Student: The target is an antibiotic biosynthesis monooxygenase from Microcystis: MIYVMAAIKANDGQREELIEAFREILPFVRAKTGCLEYGLSIHLESGLEGQAAYDENVVTIVEKWVDLDALKAHINDPQYQDWFEQVWPLMADASMQILTAID

The starting nanobody, numbered sequentially, is: QLQLVETGGGLVKPGGSLRLSCVVSGFPISFFPWAWVRQAPGKELEWVSTISGRGKTTYYEDSVRGRFTISTDNAKNTLYLQMSSLKPEDTAVYYCARGRTYDYSDVGEFGPWGQGTQVTVSS

This is the structural model for those sequences.
């Protein structure tokens, strides 16, 4: 079980355009072999003390894949890469955390 | 967040060679365009070279064309600048950055940036 947290920071004023671009690709990614979850999220101001810094421009993709081979096949998929090439100009920054389940 | 770290700078004599490296962490380099930019003492930022994320297309500023080569190694998530036939005029701090376009006209729109590496070409 592989978890991915991909934090994509939109350019100022372009968060909604970035969200719409990701919504377009959601069905394609979710249909891939080994994709268990692929969803969009944004930061929530919860009111809980100790919450990490809020950034209104960050869209986080929360992913679950059956194994690392499935994740690699997705990242290397030319159709996904072609889509990403159209979308990256909306992004100011990006980071990706890849986690393996240990429970 | 993307983090970029340049290495490989140093002191070299005219006609010499250096290879700069930029290690990128946080995201695969294949998804973005990348650039080298330099700043000589007392000068503005000068675009040097750009490479597409997939590494197929390269662009060079006229004064470095034929002497410098930009490349990537996706397995190491690393951007390179191979510099040959170095001249005193190439003396600068060299930065790597994520590009905004394949066109060099707006260096101010590039980012994130590395912290830079010094290249000094002197006798």
């Amino acid at each position: 079980m592989i978890y991915v947290m991909a934090a994509i920071k939109a350019n100022d004023g372009q968060r909604e355009e970035l969200i719409e671009a990701f919504r377009e690709i959601l069905p394609f990614v979710r249909a891939k072999t080994g994709c268990l979850e692929y969803g969009l999220s944004i930061h929530l101001e919860s009111g809980l003390e100790g919450q990490a810094a809020y950034d209104e421009n960050v869209v986080t993709i929360v992913e679950k894949w059956v194994d690392l081979d499935a994740l690699k096949a997705h990242i290397n998929d030319p159709q996904y890469q072609d889509w990403f090439e159209q979308v990256w100009p909306l992004m100011a920054d990006a980071s990706m955390q890849i986690l393996t389940a240990i429970d | 967040q993307l983090q970029l770290v340049e290495t490989g700078g140093g002191l070299v004599k005219p006609g010499g060679s250096l290879r700069l490296s930029c290690v990128v962490s946080g995201f695969p380099i294949s998804f973005f365009p990348w650039a080298w930019v330099r700043q000589a003492p007392g000068k503005e930022l000068e675009w040097v070279s750009t490479i597409s994320g997939r590494g197929k297309t390269t662009y060079y500023e006229d004064s470095v064309r034929g002497r410098f080569t930009i490349s990537t190694d996706n397995a190491k998530n690393t951007l390179y600048l191979q510099m040959s036939s170095l001249k005193p005029e190439d003396t600068a701090v060299y930065y790597c950055a994520r590009g905004r376009t394949y066109d060099y006209s707006d260096v101010g729109e590039f980012g994130p940036w590395g912290q830079g590496t010094q290249v000094t070409v002197s006798s």

Tutor: All structures and binding effects here are predictions from assessing modelled interfaces, not measurements.

Student: The binder's Arg54, in CDR2, rests against the target's Gln81 and forms salt bridges with Asp82 and Glu85. Can I order Arg54 to Tyr without worrying about losing binding?

Tutor: No, predicted binding drops sharply, so the starting design remains the parent, the best design so far. No reliable bound arrangement emerges, probably because a neutral ring cannot replace a positive charge beside those acidic helix residues.

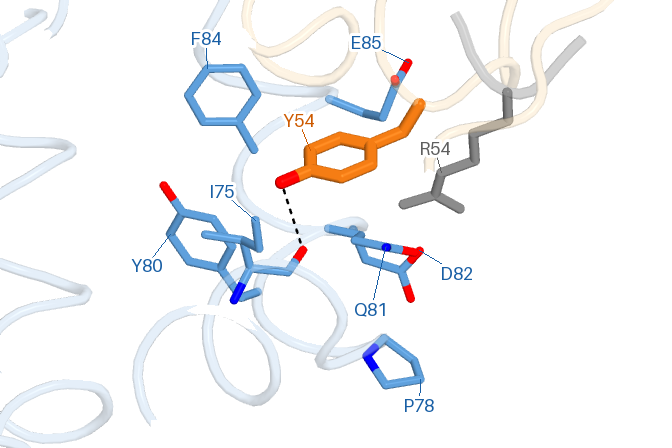
Arg54 to Tyr, with the old side chain gray, the new one orange and target residues, including Gln81, Asp82 and Glu85, blue. Throughout, dashed lines are the polar contacts of just the one model drawn; the text counts only contacts that most of the models share.

Student: Phe32 in CDR1 nestles against the target's Phe84, Trp88, Met91 and Ala94. Does Phe32 to Met leave affinity intact?

Tutor: No, computed affinity falls steeply, and the candidate has no dependable placement. Methionine is hydrophobic, but its flexible chain may fill this patch less well than a flat ring.

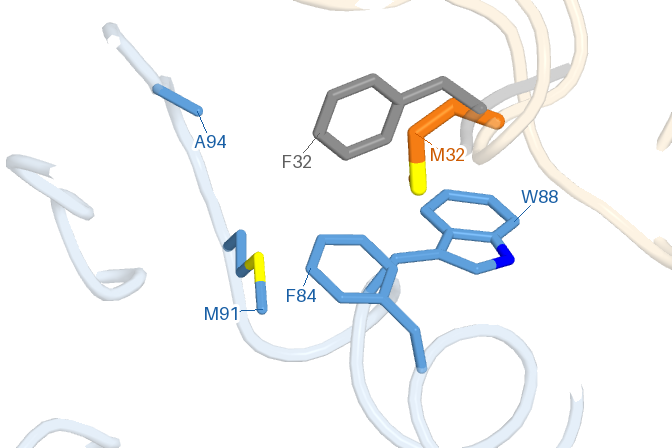
Phe32 to Met, overlaid on the parent's pose, with target Phe84, Trp88, Met91 and Ala94.

Student: Gly53 in CDR2 makes no consistent target contact. If Gly53 to Pro were made, would binding suffer?

Tutor: Yes, it is predicted to suffer badly, leaving the binding mode uncertain. Proline restricts the backbone and might distort the loop that presents the binder's Arg54.

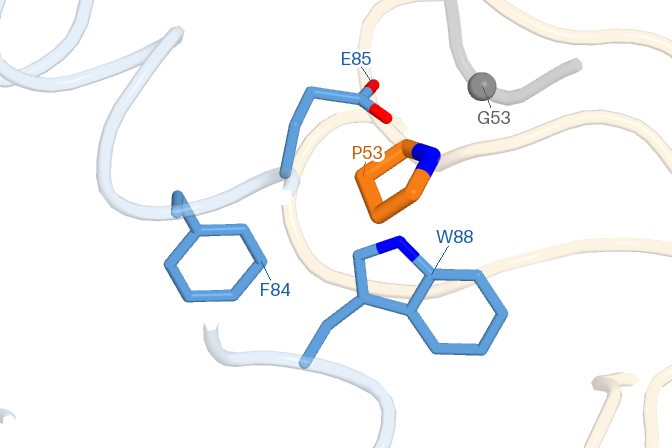
Gly53 to Pro, with target Phe84, Glu85 and Trp88.

Student: Phe31 in CDR1 lies against the target's Ile75, Tyr80 and Phe84. How does Phe31 to Val alter recognition?

Tutor: Modelled recognition worsens greatly, with no convincing complex. Valine is probably too short to span these helical residues.

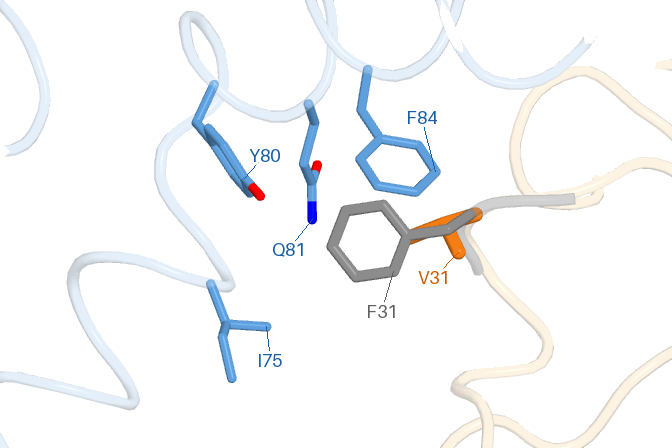
Phe31 to Val, overlaid on the parent's pose, with target Ile75, Tyr80, Gln81 and Phe84.

Student: Pro33 in CDR1 leans on the target's Trp88. Might the Pro33 to Ala candidate bind more poorly?

Tutor: Yes, much poorer binding is expected, and its position on the target is unclear. Proline's ring may both fit against the tryptophan and brace CDR1.

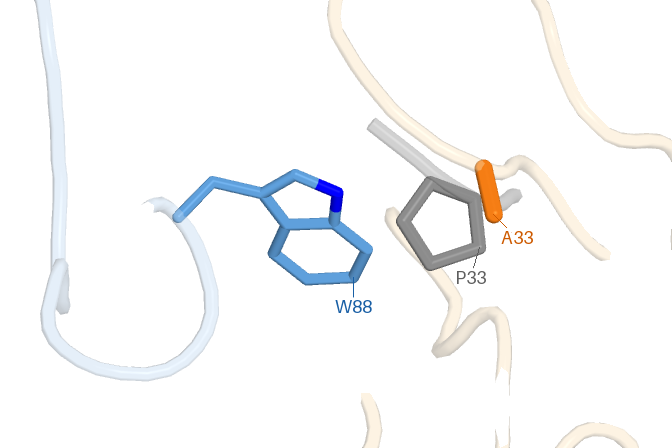
Pro33 to Ala, with target Trp88.

Student: Arg100 in CDR3 hydrogen-bonds to the backbone of the target's Pro89. Is the Arg100 to Tyr candidate a stronger binder than the parent?

Tutor: No, it is predicted to be about equivalent, so the parent stays. The tyrosine settles against target Trp88. Elsewhere, binder Arg98 gains a hydrogen bond to the backbone of target Ala92, while binder Arg54 loses its salt bridge to target Glu85. These changes may roughly cancel.

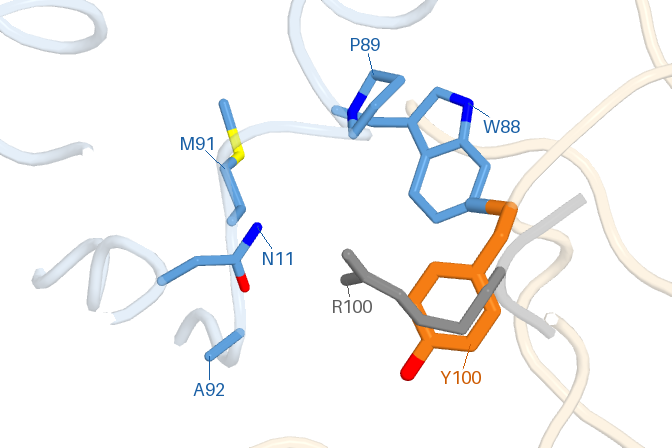
Arg100 to Tyr, with target residues including Trp88, Pro89 and Ala92.

Student: Can I order Phe31 to Asn, replacing the ring that meets target Ile75, Tyr80 and Phe84, without losing binding?

Tutor: No, binding is expected to drop a long way. No trustworthy arrangement appears, and a small polar amide seems ill suited to this hydrophobic surface.

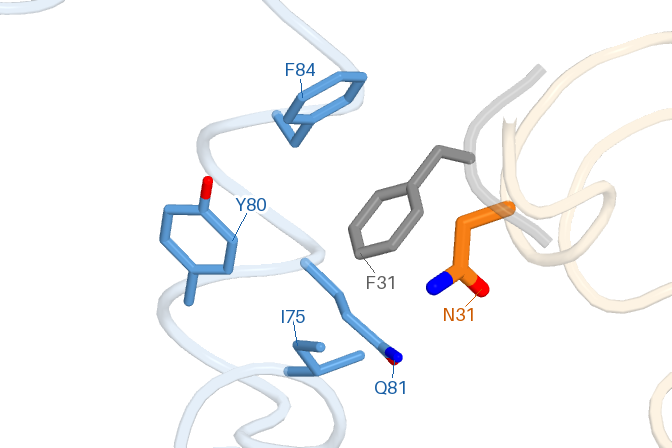
Phe31 to Asn, overlaid on the parent's pose, with target Ile75, Tyr80, Gln81 and Phe84.

Student: Phe27 in CDR1 touches the target's Ile8, Phe84, Ala94, Ser95 and Met96. Does Phe27 to Met leave affinity intact?

Tutor: No, predicted affinity drops heavily, and the new contacts cannot be read with confidence. The ring bridges the target's strands and a helix, which may require its breadth and rigidity.

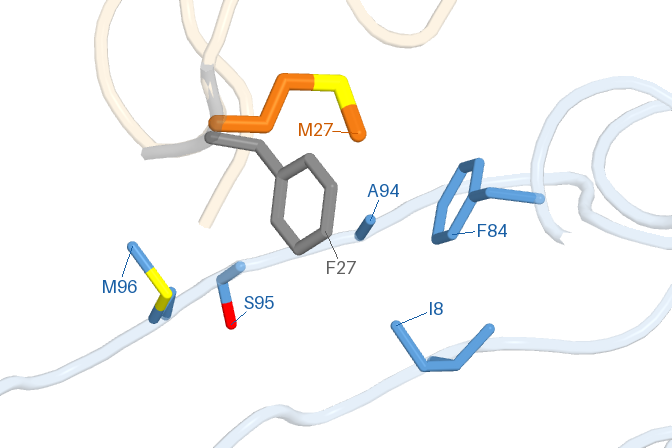
Phe27 to Met, overlaid on the parent's pose, with target Ile8, Phe84, Ala94, Ser95 and Met96.

Student: If Phe31 to Ile were made, at the position facing target Ile75, Tyr80 and Phe84, would binding suffer?

Tutor: Yes, modelled binding suffers severely, without a well-defined complex. Hydrophobicity alone seems insufficient, since isoleucine has that but lacks the ring's reach and flat face.

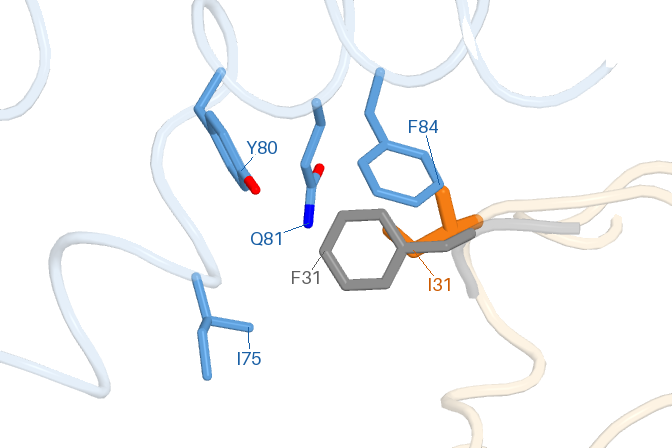
Phe31 to Ile, overlaid on the parent's pose, with target Ile75, Tyr80, Gln81 and Phe84.

Student: Gly99 in CDR3 only grazes the target's Trp88. How does Gly99 to Met alter recognition?

Tutor: Predicted recognition improves, and this candidate becomes the parent. Methionine itself still only brushes Trp88, but binder Tyr102 now rests against that ring. Binder Arg98 gains a hydrogen bond to the backbone of target Ala92, while binder Arg54 loses its salt bridge to target Glu85. The benefit may be indirect, with the replacement of flexible glycine steadying CDR3.

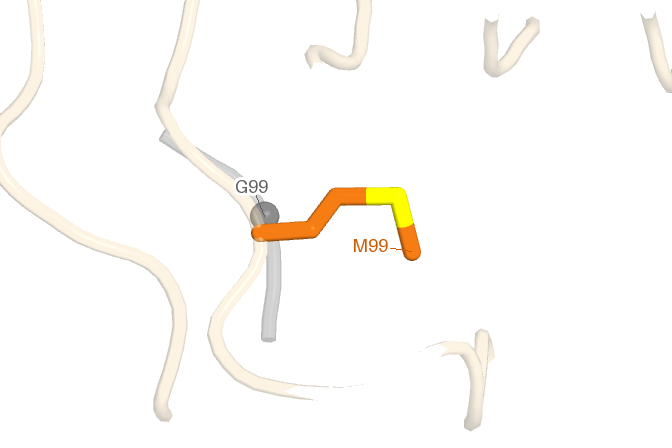
Gly99 to Met, with no target residue near enough to draw.

Student: With Met99 in place, might Gly53 to Ser, at the CDR2 position lacking a consistent target contact, give poorer binding?

Tutor: No, better binding is expected, and the parent now carries both Ser53 and Met99. Serine hydrogen-bonds to target Glu85, and binder Arg54 regains its salt bridge there. Hydrogen bonds from binder Arg98 to target Ala92 and from binder Tyr102 to Glu85 are lost. A small hydroxyl-bearing side chain probably suits this spot because it reaches the carboxylate without proline's backbone constraint.

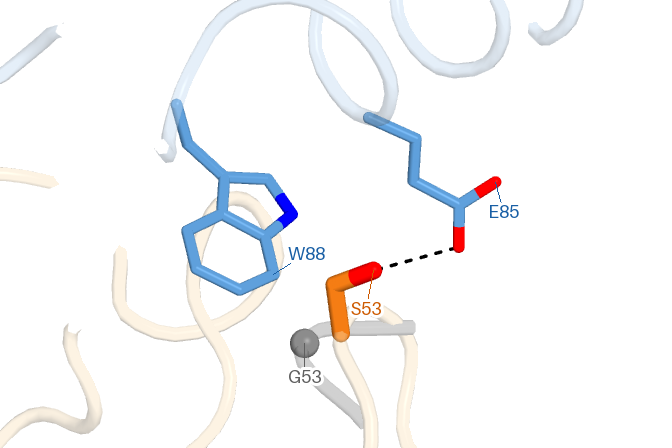
Gly53 to Ser, with target Glu85 and Trp88.

Student: Phe32 to Trp changes the ring against target Phe84, Trp88, Met91 and Ala94. Is that candidate stronger than the new parent?

Tutor: No, it is predicted to be far weaker, with no credible docking. Tryptophan may be too bulky. Together with the methionine result, this suggests a site selective for shape.

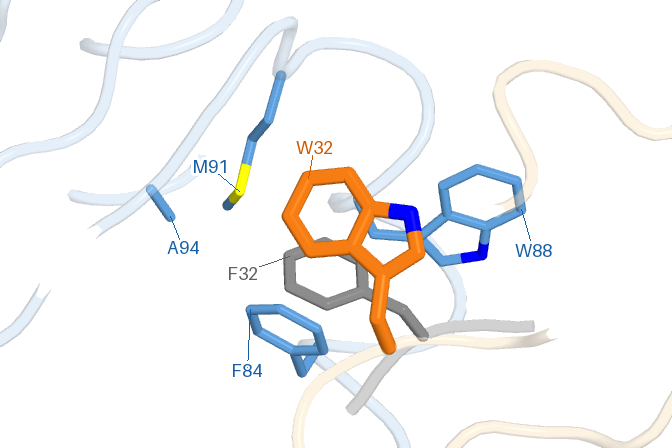
Phe32 to Trp, with target Phe84, Trp88, Met91 and Ala94.

Student: Trp34 in CDR1 has no persistent contact with the target. Can I order Trp34 to Tyr without losing binding?

Tutor: Yes, computed binding holds about steady, though the substitution is not carried forward. Tyrosine makes no regular target contact either, which probably explains the tolerance.

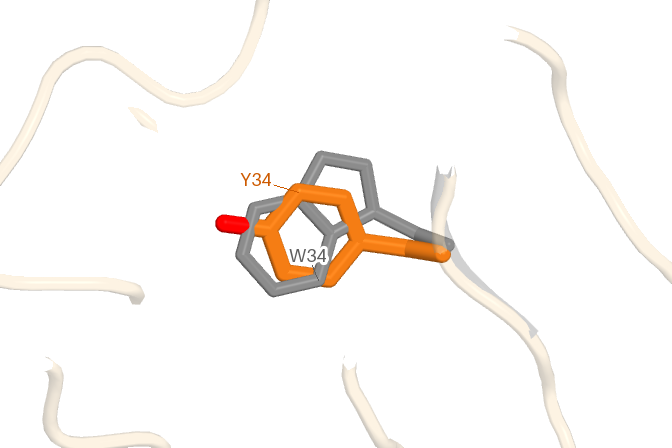
Trp34 to Tyr, with no target residue near enough to draw.

Student: Does Pro33 to Leu, where the binder leans on target Trp88, leave affinity intact?

Tutor: No, predicted affinity drops sharply. Yet leucine still touches Trp88, binder Arg98 gains a hydrogen bond to the target's Ala92 backbone, and binder Tyr102 gains hydrogen bonds to target Trp88 and the Glu85 backbone. These contacts do not explain the loss. Since alanine also fares badly, proline's hold on loop shape may be what matters.

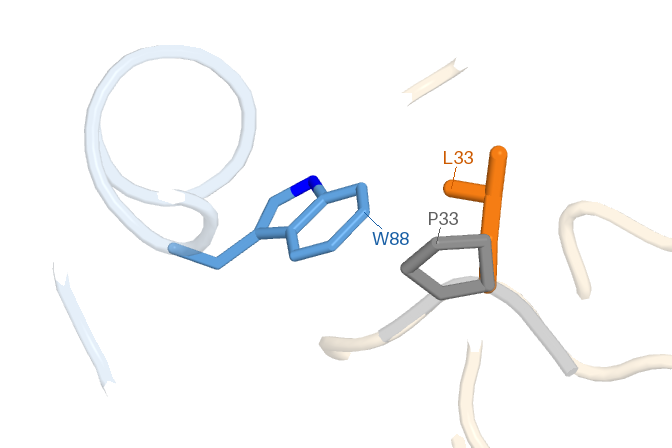
Pro33 to Leu, with target Trp88.

Student: If Phe32 to Ile were made, opposite target Phe84, Trp88, Met91 and Ala94, would binding suffer?

Tutor: Yes, a large loss is predicted, and the complex is poorly defined. Branched isoleucine, like methionine and tryptophan, apparently cannot reproduce phenylalanine's fit.

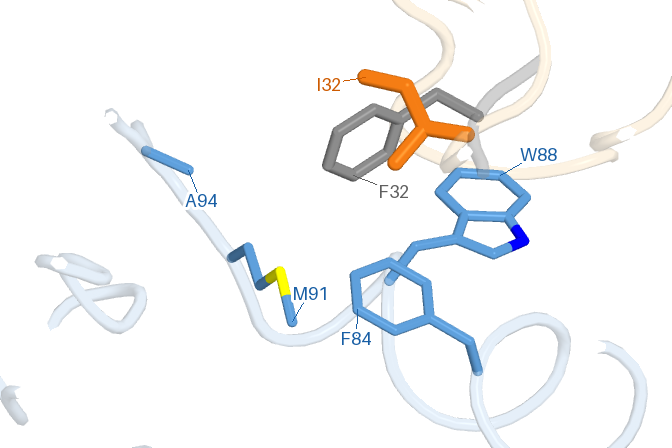
Phe32 to Ile, with target Phe84, Trp88, Met91 and Ala94.

Student: In this parent, Phe31 touches target Gln81 as well as Ile75, Tyr80 and Phe84. How does Phe31 to Leu alter recognition?

Tutor: Modelled recognition becomes much worse. Leucine keeps Tyr80 and Phe84 but loses Ile75 and Gln81, suggesting insufficient reach. Binder Pro28 picks up contact with Ile75, apparently without compensating.

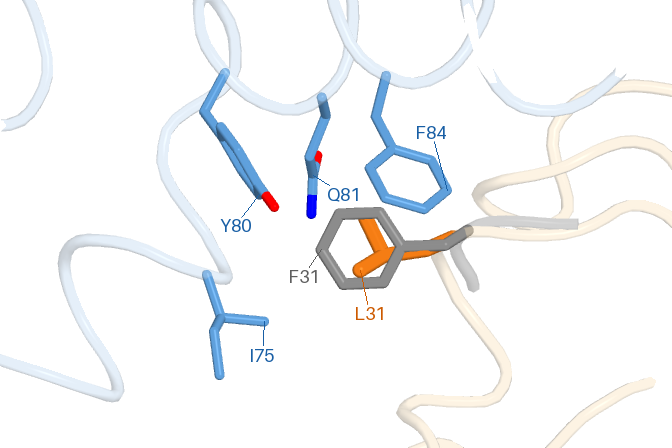
Phe31 to Leu, with target Ile75, Tyr80, Gln81 and Phe84.

Student: Phe31 to Tyr adds a hydroxyl to the ring facing those same target residues. Is this candidate stronger than the parent?

Tutor: No, it is predicted to be far weaker, so the parent stays. Tyrosine keeps the packing partners and adds a hydrogen bond to the backbone of target Ile75, so the contacts leave the result unexplained. Perhaps burying the hydroxyl costs more than that bond returns.

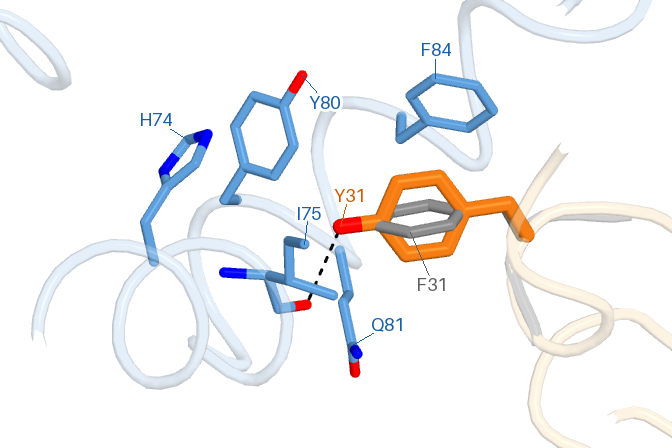
Phe31 to Tyr, with target His74, Ile75, Tyr80, Gln81 and Phe84.

Student: Which candidate ranks highest overall?

Tutor: The one combining Gly53 to Ser and Gly99 to Met, which has a confidently modelled interface and far better predicted binding than the start: QLQLVETGGGLVKPGGSLRLSCVVSGFPISFFPWAWVRQAPGKELEWVSTISSRGKTTYYEDSVRGRFTISTDNAKNTLYLQMSSLKPEDTAVYYCARMRTYDYSDVGEFGPWGQGTQVTVSS

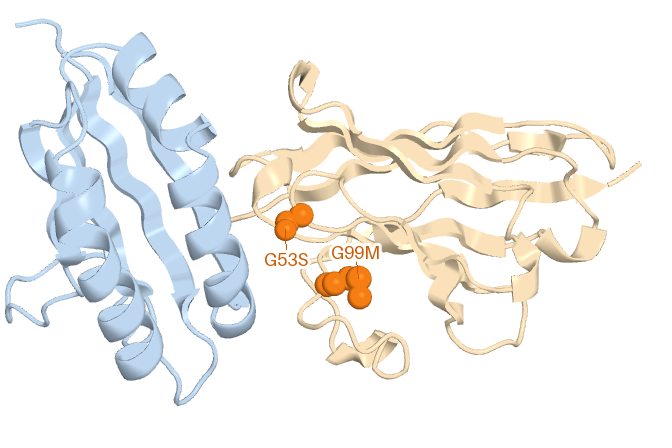
The whole final complex, with the target pale blue, the binder pale orange and the Ser53 and Met99 side chains as orange spheres.

Student: What does this target want from a binder?

Tutor: The predictions favor phenylalanines at binder positions 27, 31 and 32, gathered around target Phe84. Phe27 extends to the target's strands, Phe31 to its Ile75 and Tyr80, and Phe32 to its Trp88 and Met91. Proline is preferred at binder position 33, against Trp88. Alongside, the backbones of binder Leu2 and Gly26 hydrogen-bond to the target strand from Asp93 to Met96, though no substitution tests those positions.

In CDR2, they favor a small hydrogen-bond donor, serine, at 53 for target Glu85, and positively charged arginine at 54 for Asp82 and Glu85. In CDR3, methionine outranks glycine at 99, probably through its neighbours. In the best design, binder Tyr102 rests on target Trp88, binder Arg98 bonds to the target's Met91 backbone, and binder Arg100 meets target Asn11 and Ala92.

Tyrosine appears tolerated at binder positions 34 and 100. The predictions argue against proline at 53, giving up Arg54 or Pro33, and replacing those CDR1 phenylalanines, even with similar hydrophobic or aromatic side chains.